# Reading a minibinder's interface with a Mytilus CTCK domain-containing protein

The starting design is an 83-residue minibinder with three helices. It lays its first helix across loops of its target, a CTCK domain-containing protein from Mytilus. All the structures and binding outcomes described here come from computation, and none has been measured in an experiment.

Target sequence: MSQMRTLLHIICIIQSLHVVFSQNENMCAHKETVMTITRSIEVSLEGNIGQVECTGRVTVKQCEGTCVSKAKPSGNSETGMERTCHCCRETGQTSKTVILDECYDGTELIPDFKPTTSITEPSGCSCSQCRN

Starting binder sequence: DERPRNIVNLYKFRLRRLLRRLEATDDKEEKRYLLYKLFRLLFKFREHIEEHFGDEPEGEEFFEEWEELYREVRRKFREFMAE

In silico complex, binder last:
């Protein structure tokens, strides 16, 4: 019992130190994720404009991770602190066409009605200055 | 602006939904209203096919589907008038 508690405490300390060291390196990644897109699609029938509710699943790229930031004393700044702050951000954007394959007119699924919509996704990711 | 083929499928879907409702109701005033809507929708559906597929080989299938729906609605109308 005592030896097991000691090992658990050591493992927790090691894990805590590993997290701290990982925060000292940029870990900004350009990763794939699956998201569900929901859109109201405007259709014109009988000369009237109506709405059809559509969903689709799509694999997209996102920027995810941590970036190194520091604050240290400075004698040359008005605040007394010199700060560097970086955020994991897109370096550019691209458009992607998404097929919406489940569309409802009211509560019923419309067979063979599969419109497309456009979304934007990151073309790349890097650590850069954070914005307000 | 959806692709014209998607709109064909939406017209067919709405017509069949109205036909199901027409078959499910016993209210004579509701039947009259549904028949009016069905004929109006058939007319707009025909205009859509003619506009986008009128001289196209693939339009022939759409016109055949339209005629099938039209004959069904016309039969329901005759039954309604005979009450």
């Amino acid at each position: 019992m005592s030896q097991m508690r000691t090992l658990l405490h050591i493992i927790c300390i090691i894990q805590s130190l590993h997290v701290v060291f990982s925060q000292n390196e940029n870990m900004c990644a350009h990763k794939e994720t699956v998201m569900t897109i929901t859109r109201s699609i405007e259709v014109s029938l009988e000369g009237n404009i109506g709405q059809v509710e559509c969903t689709g699943r799509v694999t997209v790229k996102q920027c995810e991770g941590t970036c190194v930031s520091k604050a240290k004393p400075s004698g040359n700044s008005e605040t007394g602190m010199e700060r560097t702050c970086h955020c994991c951000r897109e370096t550019g954007q691209t458009s992607k066409t998404v097929i919406l394959d489940e569309c409802y007119d009211g509560t019923e699924l419309i067979p063979d009605f599969k419109p497309t919509t456009s979304i934007t996704e990151p073309s790349g990711c890097s650590c850069s200055q954070c914005r307000n | 602006d959806e692709r014209p083929r998607n709109i064909v499928n939406l017209y067919k879907f709405r017509l069949r939904r109205l036909l199901r409702r027409l078959e499910a109701t016993d209210d004579k005033e509701e039947k009259r209203y549904l028949l009016y809507k069905l004929f109006r929708l058939l007319f707009k559906f025909r205009e859509h096919i003619e506009e986008h597929f009128g001289d196209e080989p693939e339009g022939e299938e759409f016109f055949e589907e339209w005629e099938e729906l039209y004959r069904e609605v016309r039969r329901k109308f005759r039954e309604f008038m005979a009450e």

On helix 1, the binder's Leu10 sits among the target's hydrophobic Val43, Leu45, Ile110 and Phe113. Binder Asn6 meets target Phe113, and binder Asn9 hydrogen-bonds to the backbone of target Asp112. Farther along, binder Phe13 lies against target Asp105 and the stretch from Glu108 to Pro111. The binder's Arg14 and Arg17 form salt bridges with Asp105, and its Arg20 forms one with Glu108. From helix 2, Leu41 and Lys44 touch the target's Glu46.

Every change is made in the binder. Each mutant is built from the baseline, meaning the best design so far, and is compared with it.

## 1. R20M/R40E

True or false: R20M/R40E and the baseline are predicted to bind about equally?

False; the mutant is predicted to bind worse. It has no reliable pose, so its contacts are unknown. Methionine cannot make Arg20's salt bridge with target Glu108, and the helix 2 change puts an acid where Arg40 grazed target Glu46. Either could be responsible, and the starting design remains the baseline.

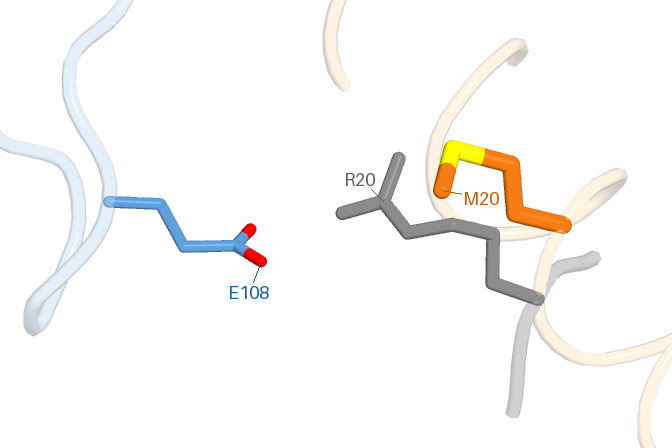
R20M beside target Glu108, with the old side chain in gray, the new one in orange and target residues in blue. The close-ups each come from a single predicted structure, whose polar contacts are dashed; the text counts only contacts that most of the models share.

## 2. F80W

In what direction, if any, does F80W move predicted binding?

It stays about where it is. Position 80 is on helix 3, where neither aromatic side chain keeps contact with the target. Binder Glu2 slips off target Pro115 at little apparent cost. The change is not kept.

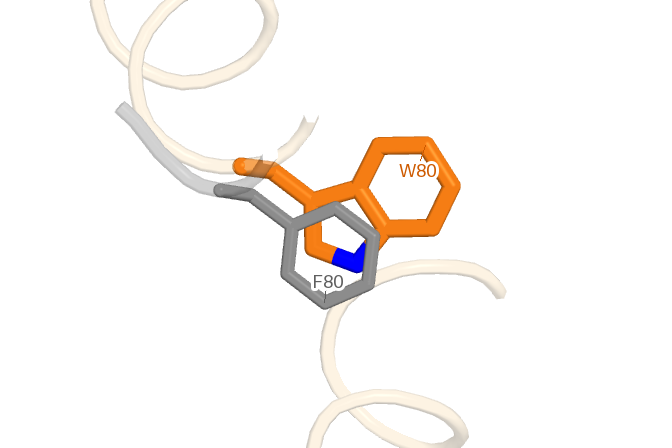
F80W, with no target residue near enough to be drawn.

## 3. I7R/F13Y

Would I7R/F13Y help or hurt the modelled interaction?

It is predicted to help. On helix 1, Ile7 only brushed target Val43, whereas Arg7 hydrogen-bonds to the backbone of target Ser44 and rests on Leu45. Tyr13 keeps a ring against target Asp105, Glu108 and Ile110 and adds hydrogen bonds to the acids, though it leaves Leu109 and Pro111.

Elsewhere, the binder's Glu2 loses Pro115, its Leu10 loses Leu45, and its Arg14 no longer pairs with Asp105. The new interactions seem to outweigh these losses, but neither change can be credited alone. Both enter the baseline.

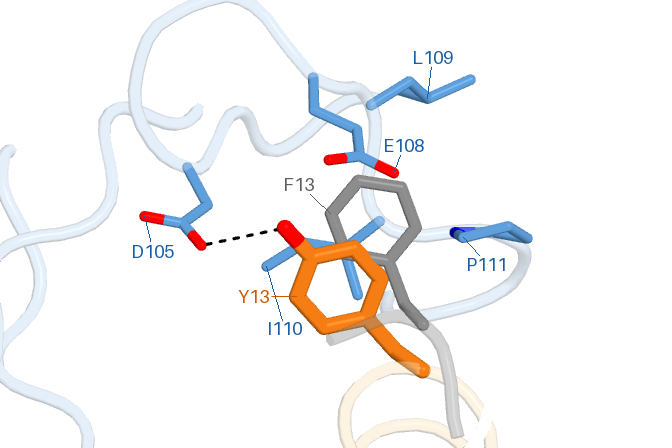
F13Y among target Asp105, Glu108, Leu109, Ile110 and Pro111.

## 4. N6S

Is N6S likely to improve, impair or maintain binding?

It likely impairs it. In the baseline, Asn6 on helix 1 lies against target Phe113 and Lys114 and hydrogen-bonds to the Lys114 backbone. The shorter serine keeps that bond and Phe113 but loses the packing against Lys114, which may explain the drop. Binder Arg7 also leaves Leu45. New contacts from binder Arg3 to target Lys114 and Thr116, and from Leu10 to Leu45, do not compensate. Asn6 stays.

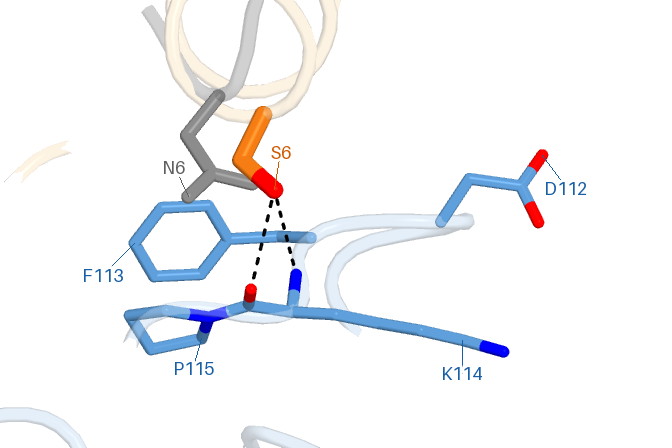
N6S near target Asp112, Phe113, Lys114 and Pro115.

## 5. R17K

Does R17K damage predicted binding?

It doesn't; predicted binding improves. Both residues reach from helix 1 to form a salt bridge with target Asp105, so the contacts do not explain the gain. Lysine's compact amino group may fit here more easily than arginine's broad guanidinium. Lys17 joins the baseline.

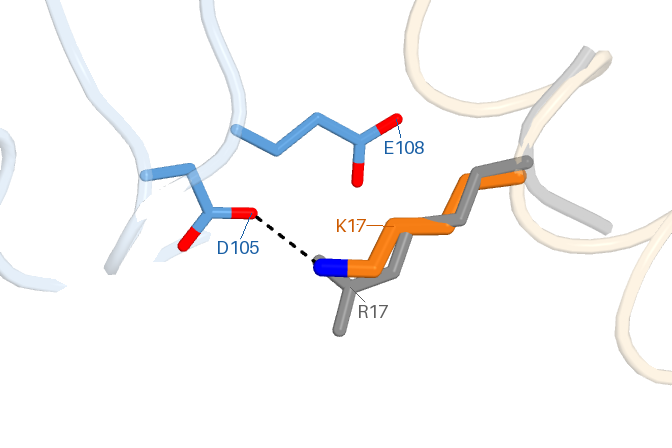
R17K near target Asp105 and Glu108.

## 6. Y13L

True or false: Y13L leaves predicted binding about the same?

False; the mutant is predicted to bind far worse, and its placement on the target is uncertain. Leucine has neither the ring that lay against target Ile110 nor the hydroxyl for bonding to Asp105 and Glu108. Hydrophobicity alone appears insufficient here, and Tyr13 is retained.

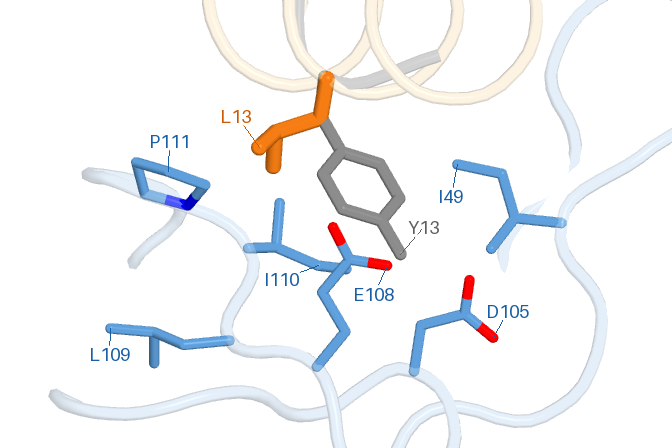
Y13L laid onto the earlier design's pose, near target Asp105, Glu108 and Ile110.

## 7. E47Q

Which way, if at all, does E47Q shift predicted binding?

It shifts neither way to speak of. The change removes a negative charge from helix 2, but neither glutamate nor glutamine has a lasting contact with the target. The baseline keeps Glu47.

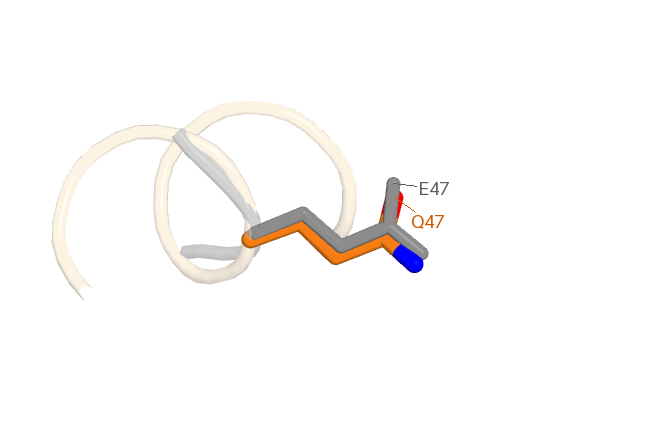
E47Q, with no target residue within drawing distance.

## 8. N9I/K17R

Would N9I/K17R be expected to help or hurt?

It is expected to hurt. Ile9 touches target Asp112 and Phe113 but cannot make Asn9's hydrogen bond to the Asp112 backbone. Nearby, binder Asn6 loses Lys114 and Arg7 loses Leu45, perhaps because the branched side chain nudges the helix. Arg17 still pairs with Asp105, but it undoes a favorable change, so isoleucine's own effect is unclear. Neither change is kept.

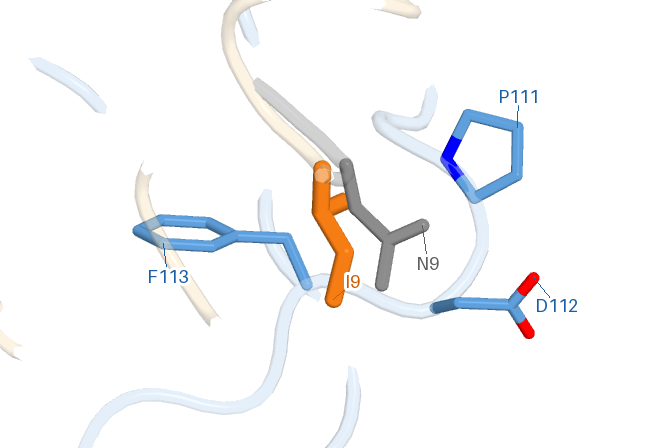
N9I beside target Pro111, Asp112 and Phe113.

## 9. N6L

Should N6L improve, impair or maintain modelled binding?

It likely impairs it. Leu6 covers target Phe113, Lys114 and Pro115, and binder Leu41 gains a contact with Leu45, but the hydrogen bond to the Lys114 backbone is gone. Together with N6S, this suggests that position 6 needs polar bonding and a close fit at once. Asn6 remains.

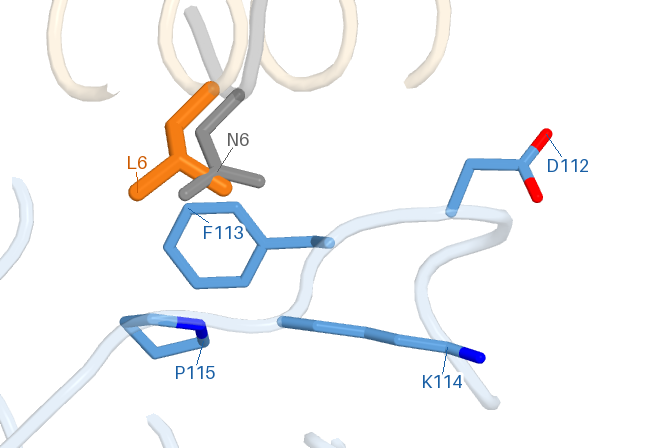
N6L against target Phe113, Lys114 and Pro115.

## 10. R20L

Does R20L harm binding in the prediction?

It does; predicted binding suffers. Arg20 reaches from helix 1 to pair with target Glu108, while the shorter, uncharged leucine finds no steady partner. The lost salt bridge is the probable cause, and the baseline stands.

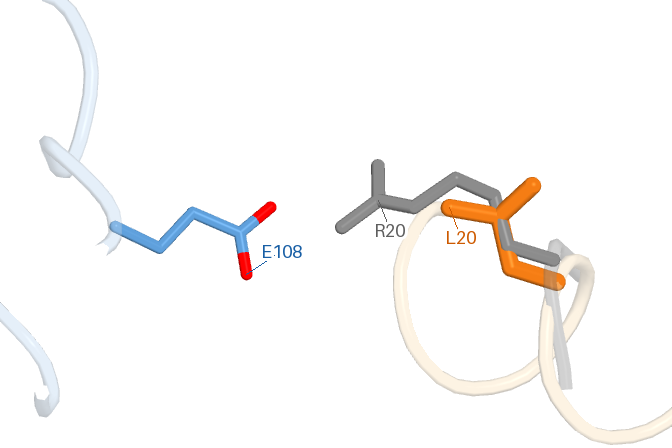
R20L near target Glu108.

## 11. L10M/K17R

True or false: L10M/K17R is predicted to bind about as well as the baseline?

False; it is predicted to bind far worse. Met10 keeps leucine's contacts with target Val43, Ile110 and Phe113 and adds Leu45, while Arg17 keeps the bridge to Asp105. The contacts therefore do not account for the fall. Giving up Lys17 probably contributes, and flexible methionine may fit the hydrophobic patch less snugly, but it is not tried alone. Both changes are dropped.

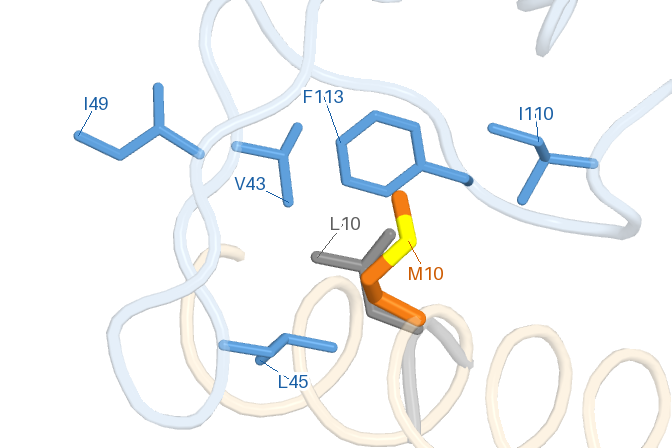
L10M among target Val43, Leu45, Ile49, Ile110 and Phe113.

## 12. K17P

In what direction, if any, does K17P take predicted binding?

It goes sharply downward. Pro17 loses the salt bridge with target Asp105, and binder Arg20 loses its bridge with Glu108 as well. Proline lacks the backbone NH that a helix uses for hydrogen bonding, so a distortion of helix 1 could explain why the damage spreads. Lys17 is retained.

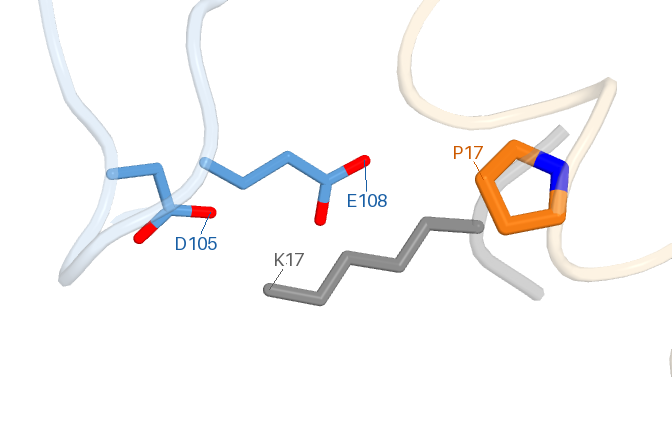
K17P near target Asp105 and Glu108.

## 13. R20Y

Would R20Y help or hurt the computed interaction?

The prediction is that it hurts. Tyrosine can donate a hydrogen bond, yet here it makes no steady contact with the target, and the salt bridge to Glu108 disappears. As with leucine, the missing positive charge seems to matter. Arg20 stays.

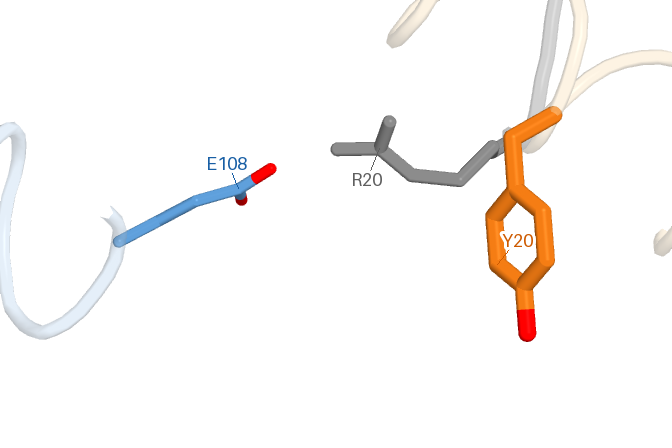
R20Y near target Glu108.

## 14. N6S

With Lys17 now in the baseline, is N6S likely to improve, impair or maintain binding?

It likely impairs it, this time severely. Ser6 again keeps target Phe113 and the bond to the Lys114 backbone while losing the packing against Lys114. Binder Leu10 regains Leu45, but the Arg3 contacts seen earlier do not appear. That may contribute to the larger drop, though the contacts do not settle it. The change is rejected.

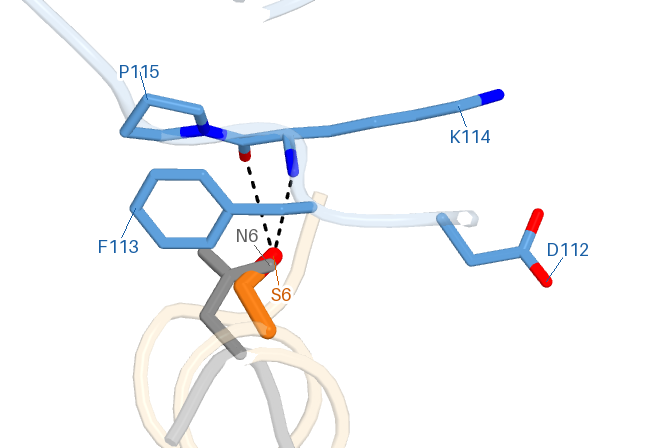
N6S beside target Asp112, Phe113, Lys114 and Pro115.

## 15. N6E/R20Y

Does N6E/R20Y damage modelled binding?

It does; predicted binding suffers greatly. Tyr20 again forfeits the bridge with target Glu108. Glu6 preserves asparagine's contacts with Phe113 and Lys114, including the backbone hydrogen bond. Binder Asp1 gains a backbone-to-backbone bond with target Thr116, while Arg7 leaves Leu45.

The fall exceeds that of R20Y alone, suggesting an added cost from Glu6, perhaps from its charge near target Asp112. The baseline is unchanged.

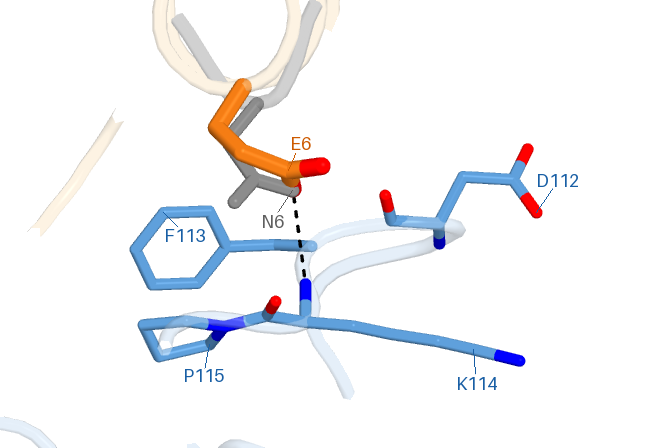
N6E near target Asp112, Phe113, Lys114 and Pro115.

## 16. R7P/K17Y

True or false: R7P/K17Y and the baseline should bind about equally in the model?

False; the mutant is predicted to bind far worse, with no trustworthy docked position. Proline removes the side chain that reached target Ser44 and Leu45 and may disturb helix 1. Tyrosine removes the charge that paired with Asp105. Their effects cannot be separated, and neither is carried forward.

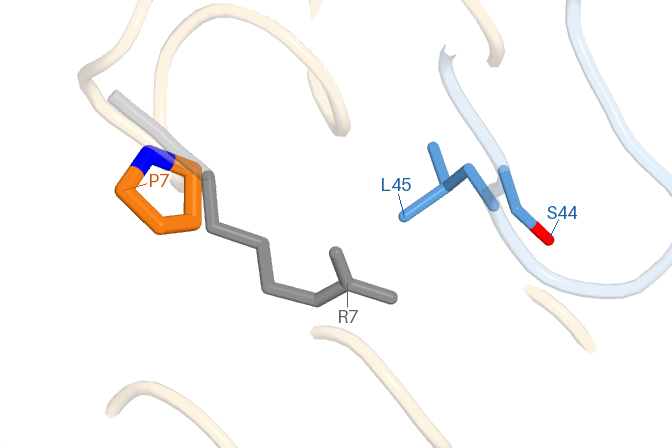
R7P laid onto the earlier design's pose, beside target Ser44 and Leu45.

## 17. N9A

Which way, if at all, does N9A move predicted binding?

It moves upward. Ala9 gives up the hydrogen bond to the backbone of target Asp112 but nestles against both Asp112 and Phe113. Binder Lys12 gains a salt bridge with Asp112, and Leu10 regains Leu45. A small side chain may let the helix settle closer, and alanine also favors helix formation more than asparagine does. This mutant becomes the baseline.

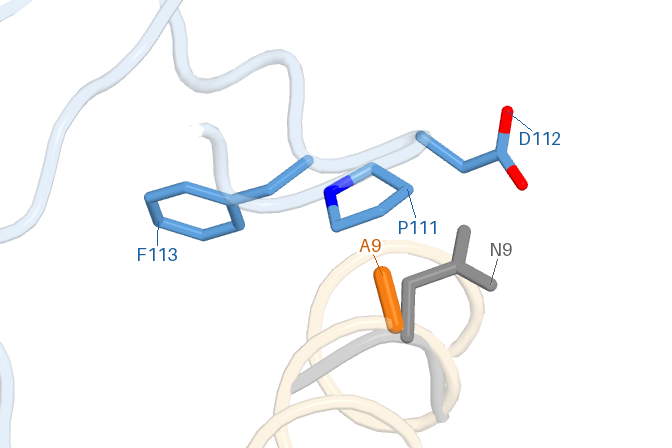
N9A beside target Pro111, Asp112 and Phe113.

## 18. A9L

Would A9L be expected to help or hurt?

It is expected to hurt badly. Despite its greater size, Leu9 touches only target Asp112 and loses Phe113. Binder Asn6 lets go of Lys114 and Leu10 leaves Leu45, which a new contact between binder Arg40 and target Glu46 does not offset. Isoleucine here also came with the loss of Lys114, suggesting that bulk pries this part of the helix away. Ala9 stays.

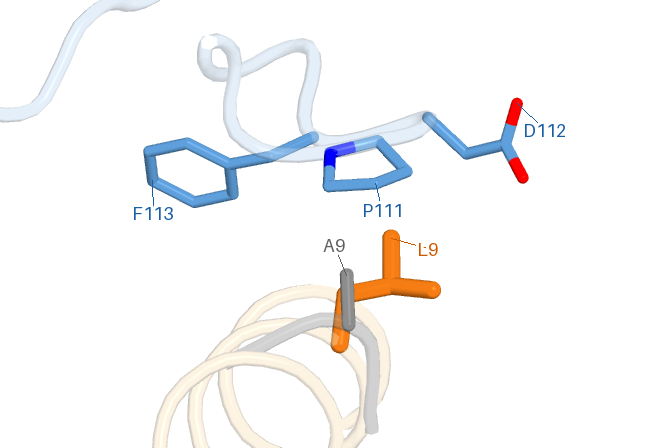
A9L beside target Pro111, Asp112 and Phe113.

## 19. E2F/Y13D

Is E2F/Y13D likely to improve, impair or maintain binding?

It likely impairs it greatly, and no dependable pose emerges. Glu2, in the binder's opening loop, had no steady target contact to lose. Asp13 removes the tyrosine ring and would set a negative charge by target Asp105 and Glu108. That makes it the more plausible cause, although the changes are not tried separately. Neither is kept.

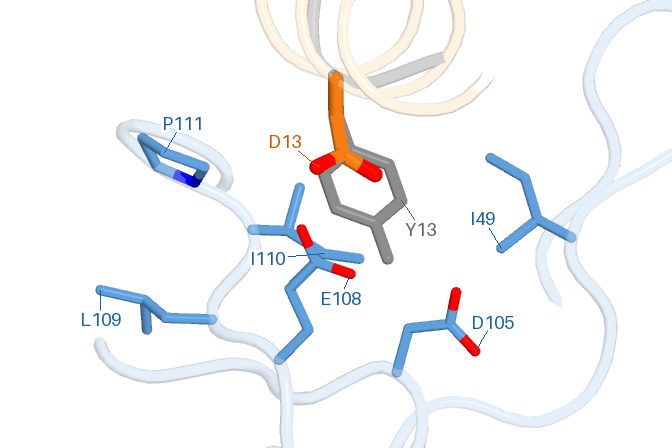
Y13D laid onto the earlier design's pose, near target Asp105, Glu108 and Ile110.

## The resulting design

The best design overall is mutant 17, which carries I7R/N9A/F13Y/R17K. It is predicted to bind far better than the start, and its interface is modelled with confidence.

Final binder sequence: DERPRNRVALYKYRLRKLLRRLEATDDKEEKRYLLYKLFRLLFKFREHIEEHFGDEPEGEEFFEEWEELYREVRRKFREFMAE

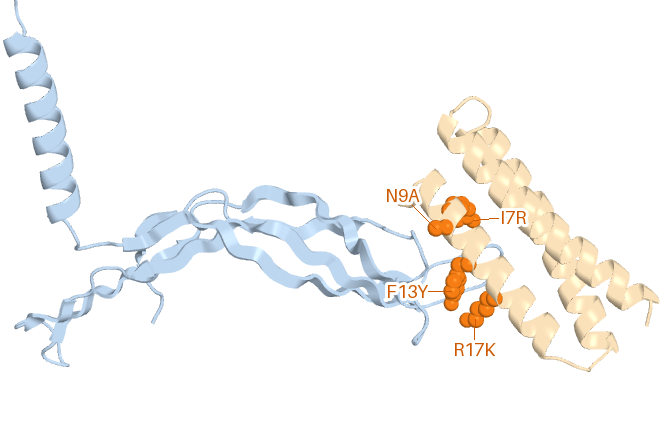
The whole final complex, with the target in pale blue, the binder in pale orange and the side chains that differ from the start as orange spheres.

## What this target wants from a binder

The predictions favor an unbroken helix 1 with a hydrophobic center and polar groups around it. The binder's Leu10 meets target Val43, Leu45, Ile110 and Phe113. Binder Tyr11 and Arg14 also cover Leu45, with Arg14 hydrogen-bonding to target Asn48, while Leu41 and Lys44 on helix 2 rest against target Glu46.

Near the start of helix 1, the predictions favor asparagine at position 6, where it both fits against target Lys114 and bonds to its backbone. Arginine at 7 reaches the target's Ser44 backbone, though its benefit is seen only together with Tyr13. Position 9 does best with a small alanine against Asp112 and Phe113.

The target's acids are best met by positive charges and hydrogen-bond donors: Lys12 for Asp112, Tyr13 for Asp105 and Glu108, lysine in preference to arginine at 17 for Asp105, and Arg20 for Glu108.

The predictions disfavor bulk at 9, loss of the aromatic ring at 13, uncharged residues at 17 or 20, and proline within helix 1. Acids at 6 or 13 and methionine at 10 also look unpromising, though each appears only alongside another change. The changes tried away from the interface, at 47 and 80, make little predicted difference.